Biochemist: The target is a bacterial DinB superfamily protein, with this sequence: MAEALRELSLSSYPEIAAEIERLERAGYRPLGKWNLGQICKHLNYYFRGSLDGFGFMMPWLARKFWGRPLVMKFLVEGSMRRGQMTAPQSVPKGEVDDAAEIAAAKELLSRLETADSVHPSPLAGELSVEEWKRLHCIHAAHHLSFLVPEEQE

The starting design is a 64-residue minibinder: MKKLSKKEYDELFEKISKIFEKAIIEKWLEENGIEANLEEKIEIAYKEFSPDMSKEELRKILEN

In silico complex, binder last:
Amino acid sequence: MAEALRELSLSSYPEIAAEIERLERAGYRPLGKWNLGQICKHLNYYFRGSLDGFGFMMPWLARKFWGRPLVMKFLVEGSMRRGQMTAPQSVPKGEVDDAAEIAAAKELLSRLETADSVHPSPLAGELSVEEWKRLHCIHAAHHLSFLVPEEQE
Amino acid sequence: MKKLSKKEYDELFEKISKIFEKAIIEKWLEENGIEANLEEKIEIAYKEFSPDMSKEELRKILEN
């Protein structure tokens, strides 16, 4: 019934952009509910938030006892498990312009590559530039692993 | 000393996670003006929140 997710390891912002471009170029078969445009819209929420701010923080007790330990677990393990809950603010609602969201993702990833500073995670609080980079890569790899490329190999 | 084993810590963290996850789902429902029984909450959350979350996982979160 459920097909196993492909293994996808991403370690830089250019690698995320390249995988998005590969899926766009080659086409893909989704294993989950979201297409590429929806995944990009979802990721763009976090890309943009880390660059420009999310506009809110979870209460410090939620961050201390749940949010920060959870994010640190992702960073230590290098992965997110299946069934991880999506923040409501990041759910891709309504009609999604796939081309626009893909273009926005590429632009945001370019900005992230050269960013000297970042904003706190609403879930985890303060993260370094390197911690955000690693988290973005883990997060992107998780969602993009649901899309099976239609390559000729 | 009152140190937890890894297994005991993981179990506690799972319980804490479900408390926060339930609170997030229920707050979202309230903010959107949605009144729902348990089965309706599971269906709505299944459609809205996670690309790969199962209804059984959502039931475990929402039943508590």

How does it sit on the target?

Structural biologist: All the structures and changes in binding here are predictions, not measurements. The binder's first helix lays F13, S17, F20, E21 and I24 against the target's helical W66, while I25 reaches the target's M85 and W28 its P88. The end of the second helix and the following loop, Y46 to M53, run along the target's loops at K33, W34 and R82 to T86, and also reach its H143 and F146.

Biochemist: Is binding lost with E48->K in the second helix?

Structural biologist: Yes, predicted binding declines. E48 only grazes the target's V91 and K93, and the lysine variant cannot be placed reliably. Putting a positive charge beside K93 probably turns mild attraction into repulsion. The starting design remains the template, the one we build on.

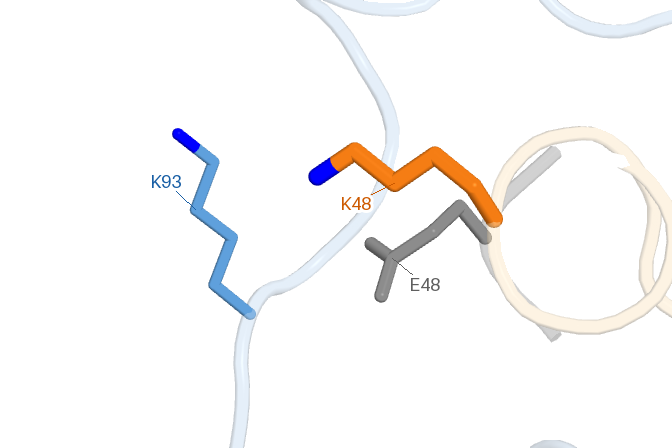
E48->K beside the target's K93, with the old side chain gray, the new one orange and target residues blue. Dashes in these pictures mark polar contacts in a single prediction; the text goes by what most predictions agree on, which may be fewer bonds.

Biochemist: Is the effect of K47->W with E57->Y positive, negative or null?

Structural biologist: Negative, as modelled. W47 gains a contact with the target's K33 that lysine lacks, and the binder's E48 forms a salt bridge with the target's K93. But Y57, in the third helix, gives up glutamate's faint contact with the target's R82 and G83, and I24 leaves the target's P88. Neither substitution can be singled out.

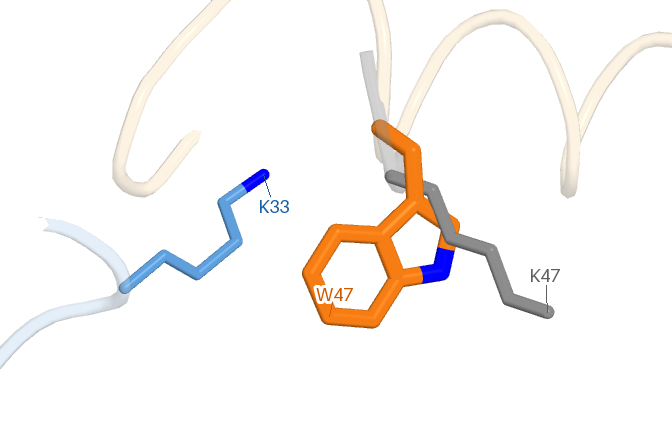
K47->W with the target's K33.

Biochemist: Describe how the variant with E21->Y and D52->G binds compared with the template.

Structural biologist: It is predicted to bind far more weakly, with no dependable pose. E21 normally lies against the target's W66 and M85, while D52 meets its R82 and F146 and hydrogen-bonds to its G83 backbone. Tyrosine may crowd the first site, and glycine may empty the second and loosen the loop.

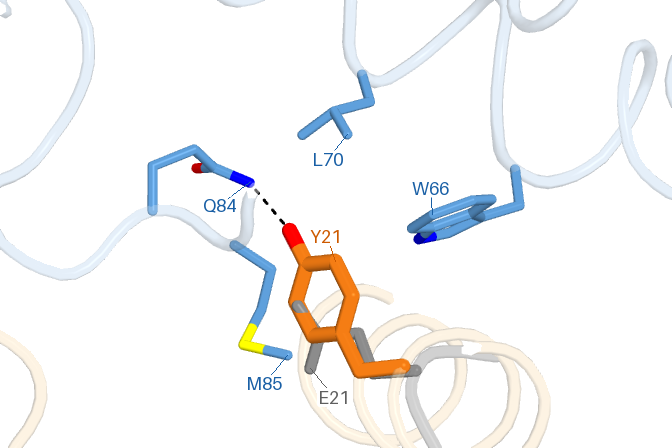
E21->Y among the target's W66, L70, Q84 and M85.

Biochemist: Is it correct to say that E14->M with E21->R outperforms the template?

Structural biologist: No, it underperforms badly in the prediction, and its placement is uncertain. Both substitutions remove negative charge from the first helix, where E14 brushes the target's R81. That may suit this arginine-bearing target loop poorly, though their effects can't be separated.

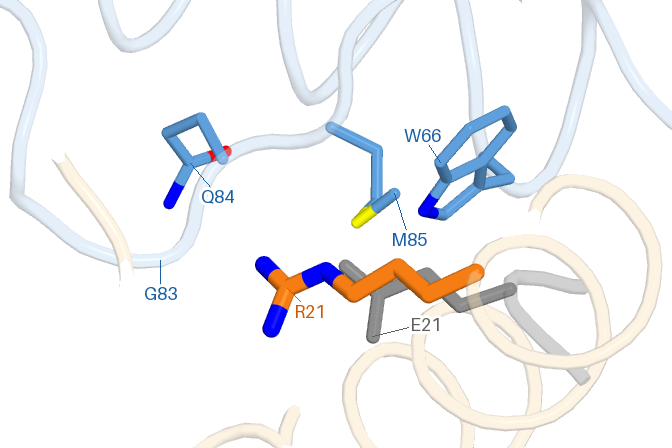
E21->R near the target's W66, G83, Q84 and M85.

Biochemist: Should I prioritize L29->I with P51->A?

Structural biologist: Yes, predicted binding rises, and this becomes the template. Position 29, in the first helix, has no lasting target contact either way. In the loop, A51 keeps proline's contact with the target's W34 but drops H143. E48 gains a salt bridge to the target's K93 and M53 reaches its Q84. Meanwhile I24 leaves the target's P88, Y46 stops leaning on its K33, and S50 loses a hydrogen bond to its Q84. Alanine may let the loop settle differently, but I29 could contribute too.

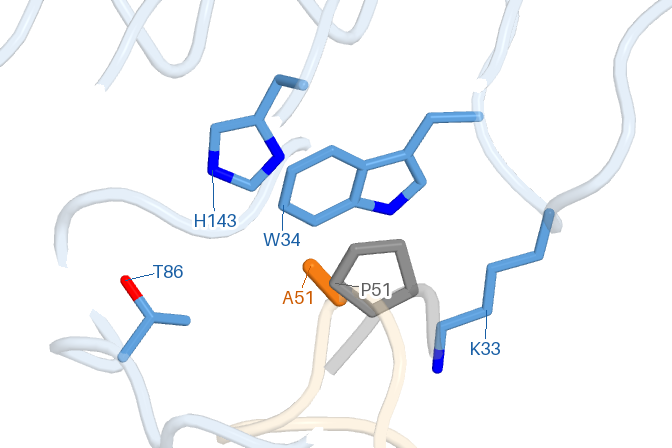
P51->A with the target's K33, W34, T86 and H143.

Biochemist: I'm thinking about E21->L on its own. Is it worth it?

Structural biologist: Probably not; binding is predicted to fall sharply, and no clear pose emerges. Leucine might seem a natural partner for the target's W66 and M85, yet glutamate does much better. I infer that its charge or unbranched shape matters here more than added hydrophobicity.

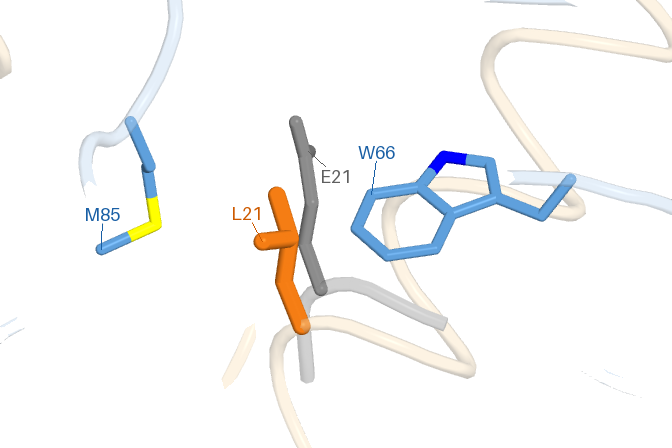
E21->L beside the target's W66 and M85.

Biochemist: Does F20->Y with E21->R cost binding?

Structural biologist: Yes, computed binding declines. Y20 still meets the target's A62 and W66 but loses phenylalanine's contact with its L61, and a hydroxyl may be unwelcome on that nonpolar patch. R21 keeps the target's W66 and M85 as neighbors while reversing the charge. Either could be responsible.

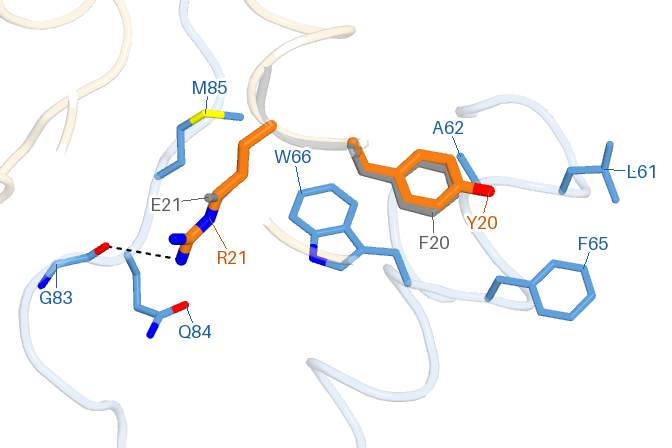
F20->Y and E21->R with the target's L61, A62, F65, W66 and G83 to M85.

Biochemist: Is E21->Q with E48->K positive, negative or null for affinity?

Structural biologist: The prediction is negative. Q21 preserves glutamate's shape and its contacts with the target's W66 and M85, but lacks the charge. K48 forfeits the salt bridge to the target's K93 and merely skims P88, V91 and K93. That agrees with the earlier decline for K48 alone, though Q21 may add to it.

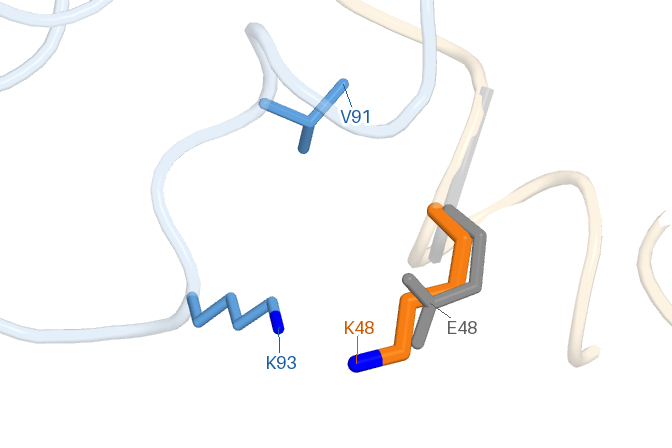
E48->K near the target's V91 and K93.

Biochemist: How does the variant with F49->M and A51->V, both in the loop, compare with the template?

Structural biologist: It is expected to bind much more weakly, which the contacts don't readily explain. M49 retains the target's M85 and P88 and the backbone hydrogen bond to its T86. V51 even adds the target's T86 and H143 to W34. Perhaps a flexible methionine replaces the ring poorly, or branched valine strains the loop.

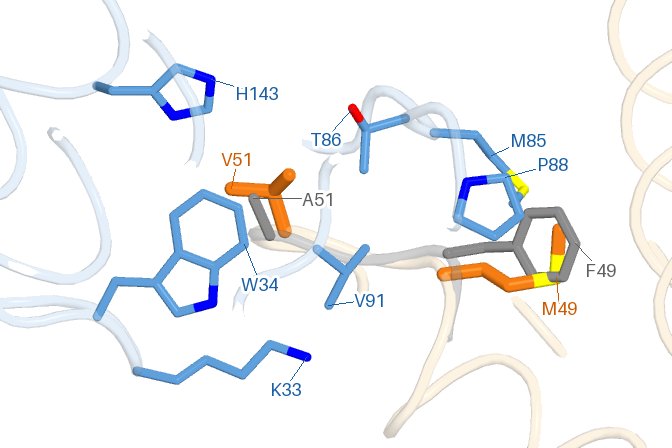
F49->M and A51->V with the target's K33, W34, M85, T86, P88, V91 and H143.

Biochemist: Would it be fair to say that S50->F beats the template?

Structural biologist: No, it falls far short in the prediction, with no trustworthy placement. S50 sits in the loop and makes a backbone hydrogen bond to the target's K33. Phenylalanine could in principle make that bond too, so I suspect there is no room for its ring.

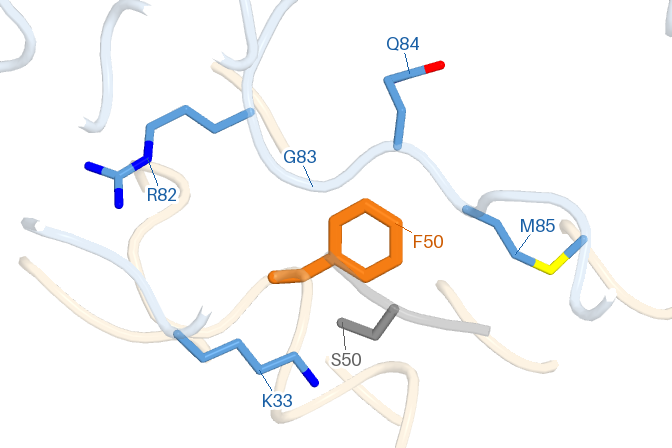
S50->F, laid onto the template's pose, with the target's K33 and R82 to M85.

Biochemist: Should I put I24->T with D52->E high on my list?

Structural biologist: No, deprioritize it; computed binding drops steeply. I24 touches the target's M58, W66 and M85, whereas the smaller, polar threonine keeps only M85. E52 retains aspartate's contacts with the target's R82 and F146 and its hydrogen bonds to G83 and H142, and lies closer against G83. The lost hydrophobic contact is the more visible suspect, but the longer acid could also strain the loop.

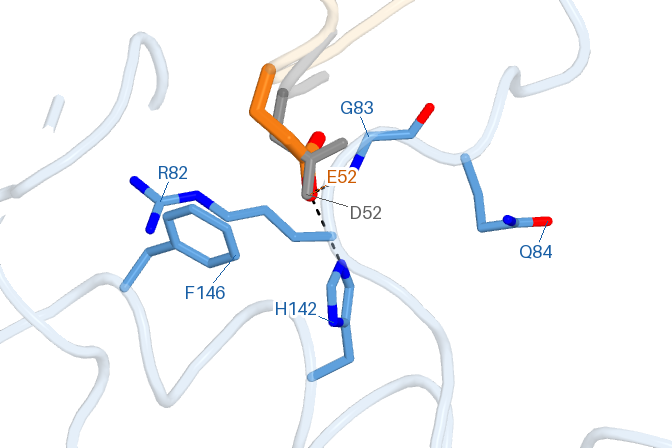
D52->E among the target's R82, G83, Q84, H142 and F146.

Biochemist: Is F13->L with S50->P worth making?

Structural biologist: Probably not; a large loss of binding is predicted, and the pose is unresolved. In the template, F13 covers the target's W66, P69 and L70, and S50 bonds through its backbone to the target's K33. Leucine removes an aromatic ring, while proline restricts the backbone and removes its amide hydrogen. This variant alone can't apportion the loss.

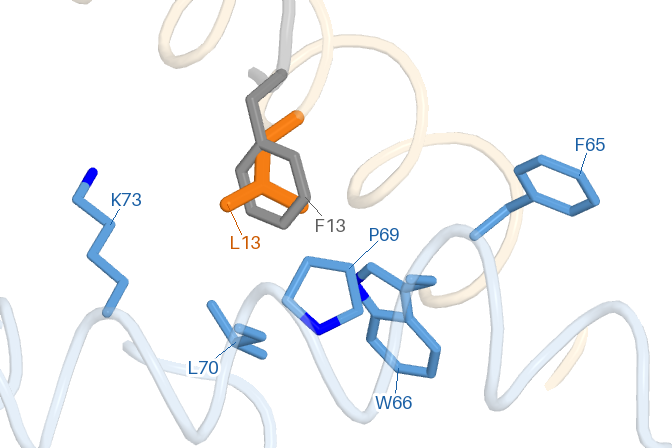
F13->L with the target's F65, W66, P69, L70 and K73.

Biochemist: Is binding lost with E21->L and I24->V?

Structural biologist: Yes, the modelled decline is large, again without a credible pose. Valine shortens a side chain that spans the target's M58, W66 and M85. But L21 alone already gives a large drop, so we learn little about V24 except that it offers no rescue.

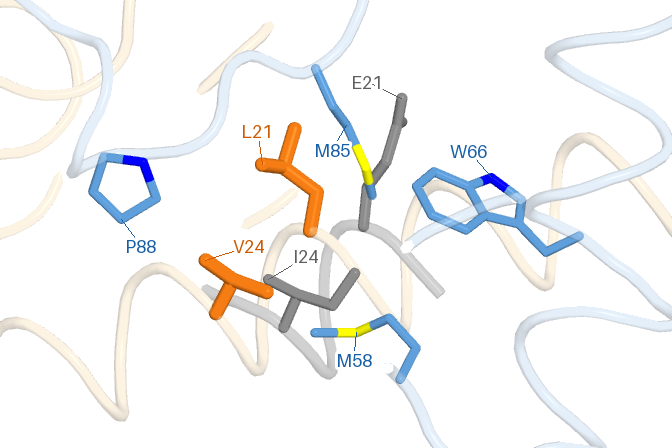
I24->V and E21->L near the target's M58, W66, M85 and P88.

Biochemist: Which way does E21->W with Y46->L move affinity, if at all?

Structural biologist: Downward, in the prediction. W21 adds the target's T86 to W66 and M85, and L46 keeps the backbone hydrogen bond to its K33. The binder's I16 gains the target's W66, and the binder's L58 and I61 reach M85. However, I24 loses M85, and D52 loses its hydrogen bond to the target's H142. The bulky indole may be rearranging the interface, though L46 could play a part.

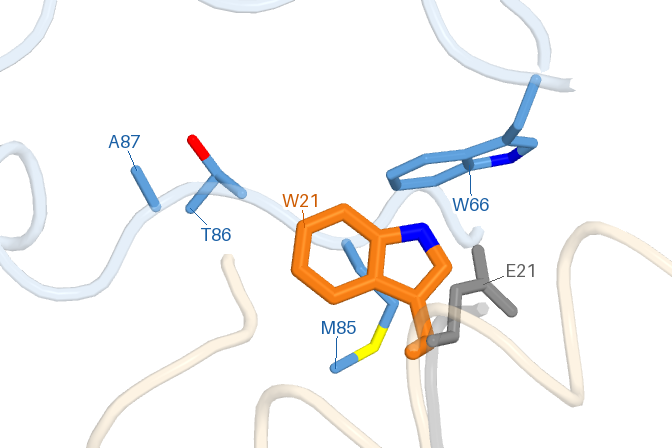
E21->W with the target's W66, M85, T86 and A87.

Biochemist: Describe how the K47->A variant binds relative to the template.

Structural biologist: It is predicted to bind about as well, and the template stays unchanged. Lysine and alanine at this second-helix position both just graze the target's V91, so the long, charged side chain appears to contribute little.

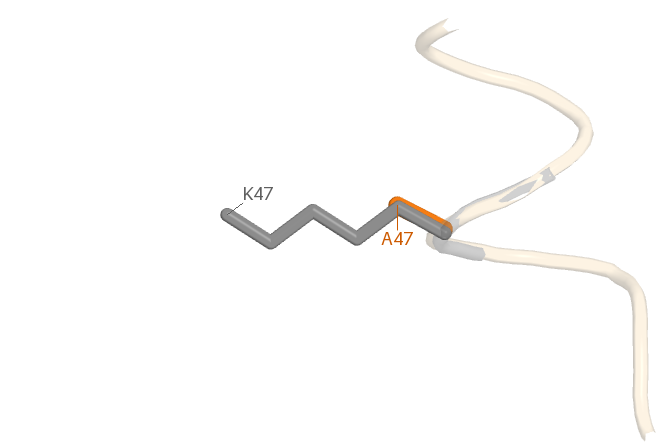
K47->A, with no target residue close enough to be drawn.

Biochemist: Am I right that A51->D with M53->E outperforms the template?

Structural biologist: No, its computed binding is far poorer and its position is in doubt. A51 rests against the target's W34, and M53 along its G83, Q84 and M85. Acids at both would flank the binder's D52, so the cost probably comes from burying charges or clustering three in one loop.

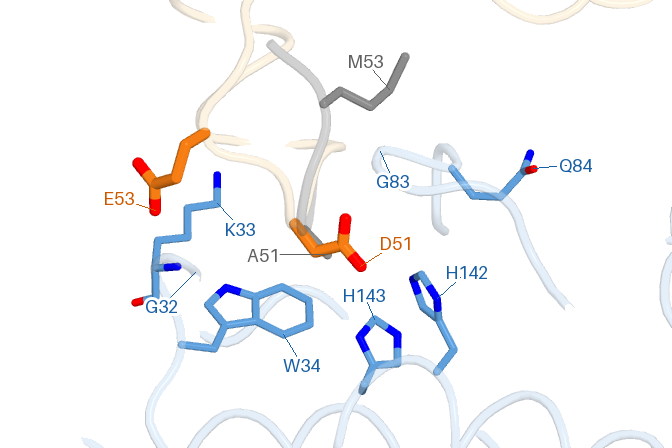
A51->D and M53->E with the target's G32 to W34, G83, Q84, H142 and H143.

Biochemist: Should I prioritize F13->L by itself?

Structural biologist: Yes, predicted binding rises, making this the new template. Leucine gives up the target's W66, keeps P69 and L70, and gains K73. The binder's K6 now forms a salt bridge with the target's E77, and D10 meets its K73, despite also approaching the like-charged E77. The smaller side chain may let this end of the helix sit closer. It also points to S50->P as the likely problem in the earlier pair.

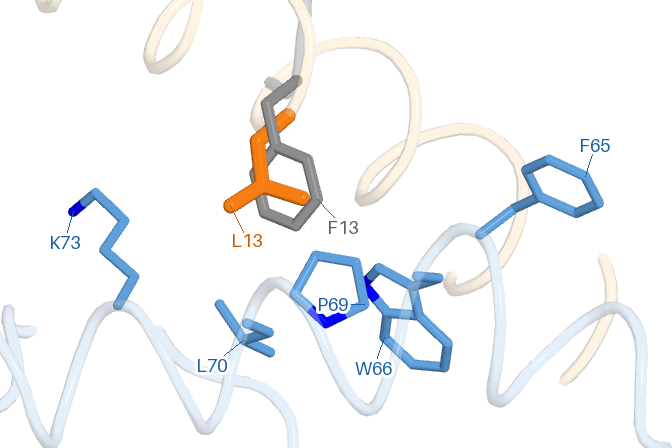
F13->L beside the target's F65, W66, P69, L70 and K73.

Biochemist: What about Y46->V with L58->A? Is that worth it?

Structural biologist: Probably, yes. A gain in binding is predicted, so both are kept. V46 preserves the backbone hydrogen bond to the target's K33 but sheds tyrosine's additional contact with it. The binder's position 58, in the third helix, stays clear of the target either way. D52 loses a backbone hydrogen bond to the target's R82, and M53 loses its Q84 contact. These contacts don't explain the gain, and neither substitution can take sole credit.

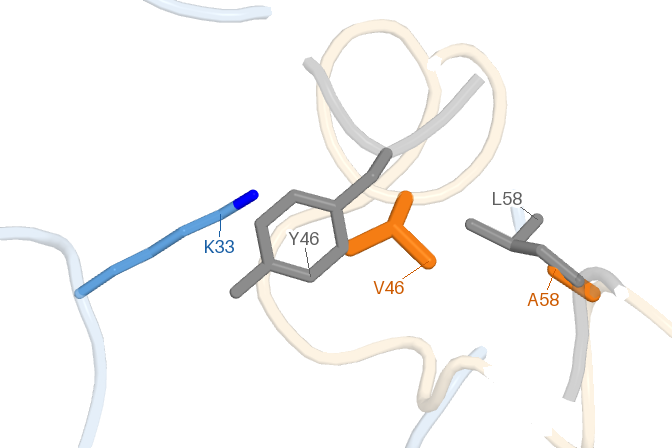
Y46->V with the target's K33.

Biochemist: Which design comes out best overall?

Structural biologist: That one, carrying F13->L, L29->I, Y46->V, P51->A and L58->A. It is predicted to bind far better than the starting design, with a confidently modelled interface. Its sequence is: MKKLSKKEYDELLEKISKIFEKAIIEKWIEENGIEANLEEKIEIAVKEFSADMSKEEARKILEN

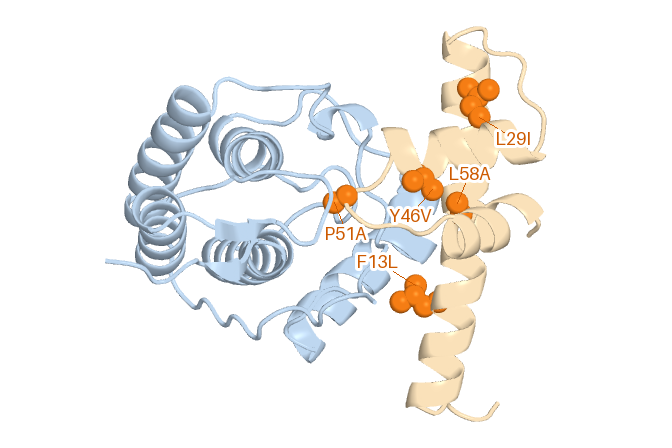
The final complex, with the target pale blue, the binder pale orange and the side chains that differ from the start as orange spheres.

Biochemist: So what does this target want from a binder?

Structural biologist: The predictions favor a mostly nonpolar helix face, with I16, F20 and I24 around the target's W66, I25 against its M85 and W28 against its P88. S17 adds a hydrogen bond to W66. Leucine is preferred to phenylalanine at 13, facing the target's P69, L70 and K73. Position 21 appears to want glutamate: every variant replacing it fares worse, although only leucine is tested alone.

In the loop, they favor aromatic F49 and M53 against the target's M85, small side chains at 50 and 51, and D52 hydrogen-bonding to the target's G83 and H142, though only position 50 is changed in isolation. Position 46 holds the target's K33 through its backbone and needs no ring, while 47 tolerates alanine. At the edges, the binder's E48 and K6 pair with the target's K93 and E77.

They argue against lysine at 48, bulk or proline at 50 and extra acids around D52, and, less certainly, against making 20 or 24 more polar. Added contacts alone are a poor guide, since several variants gain some and are still predicted to bind more weakly.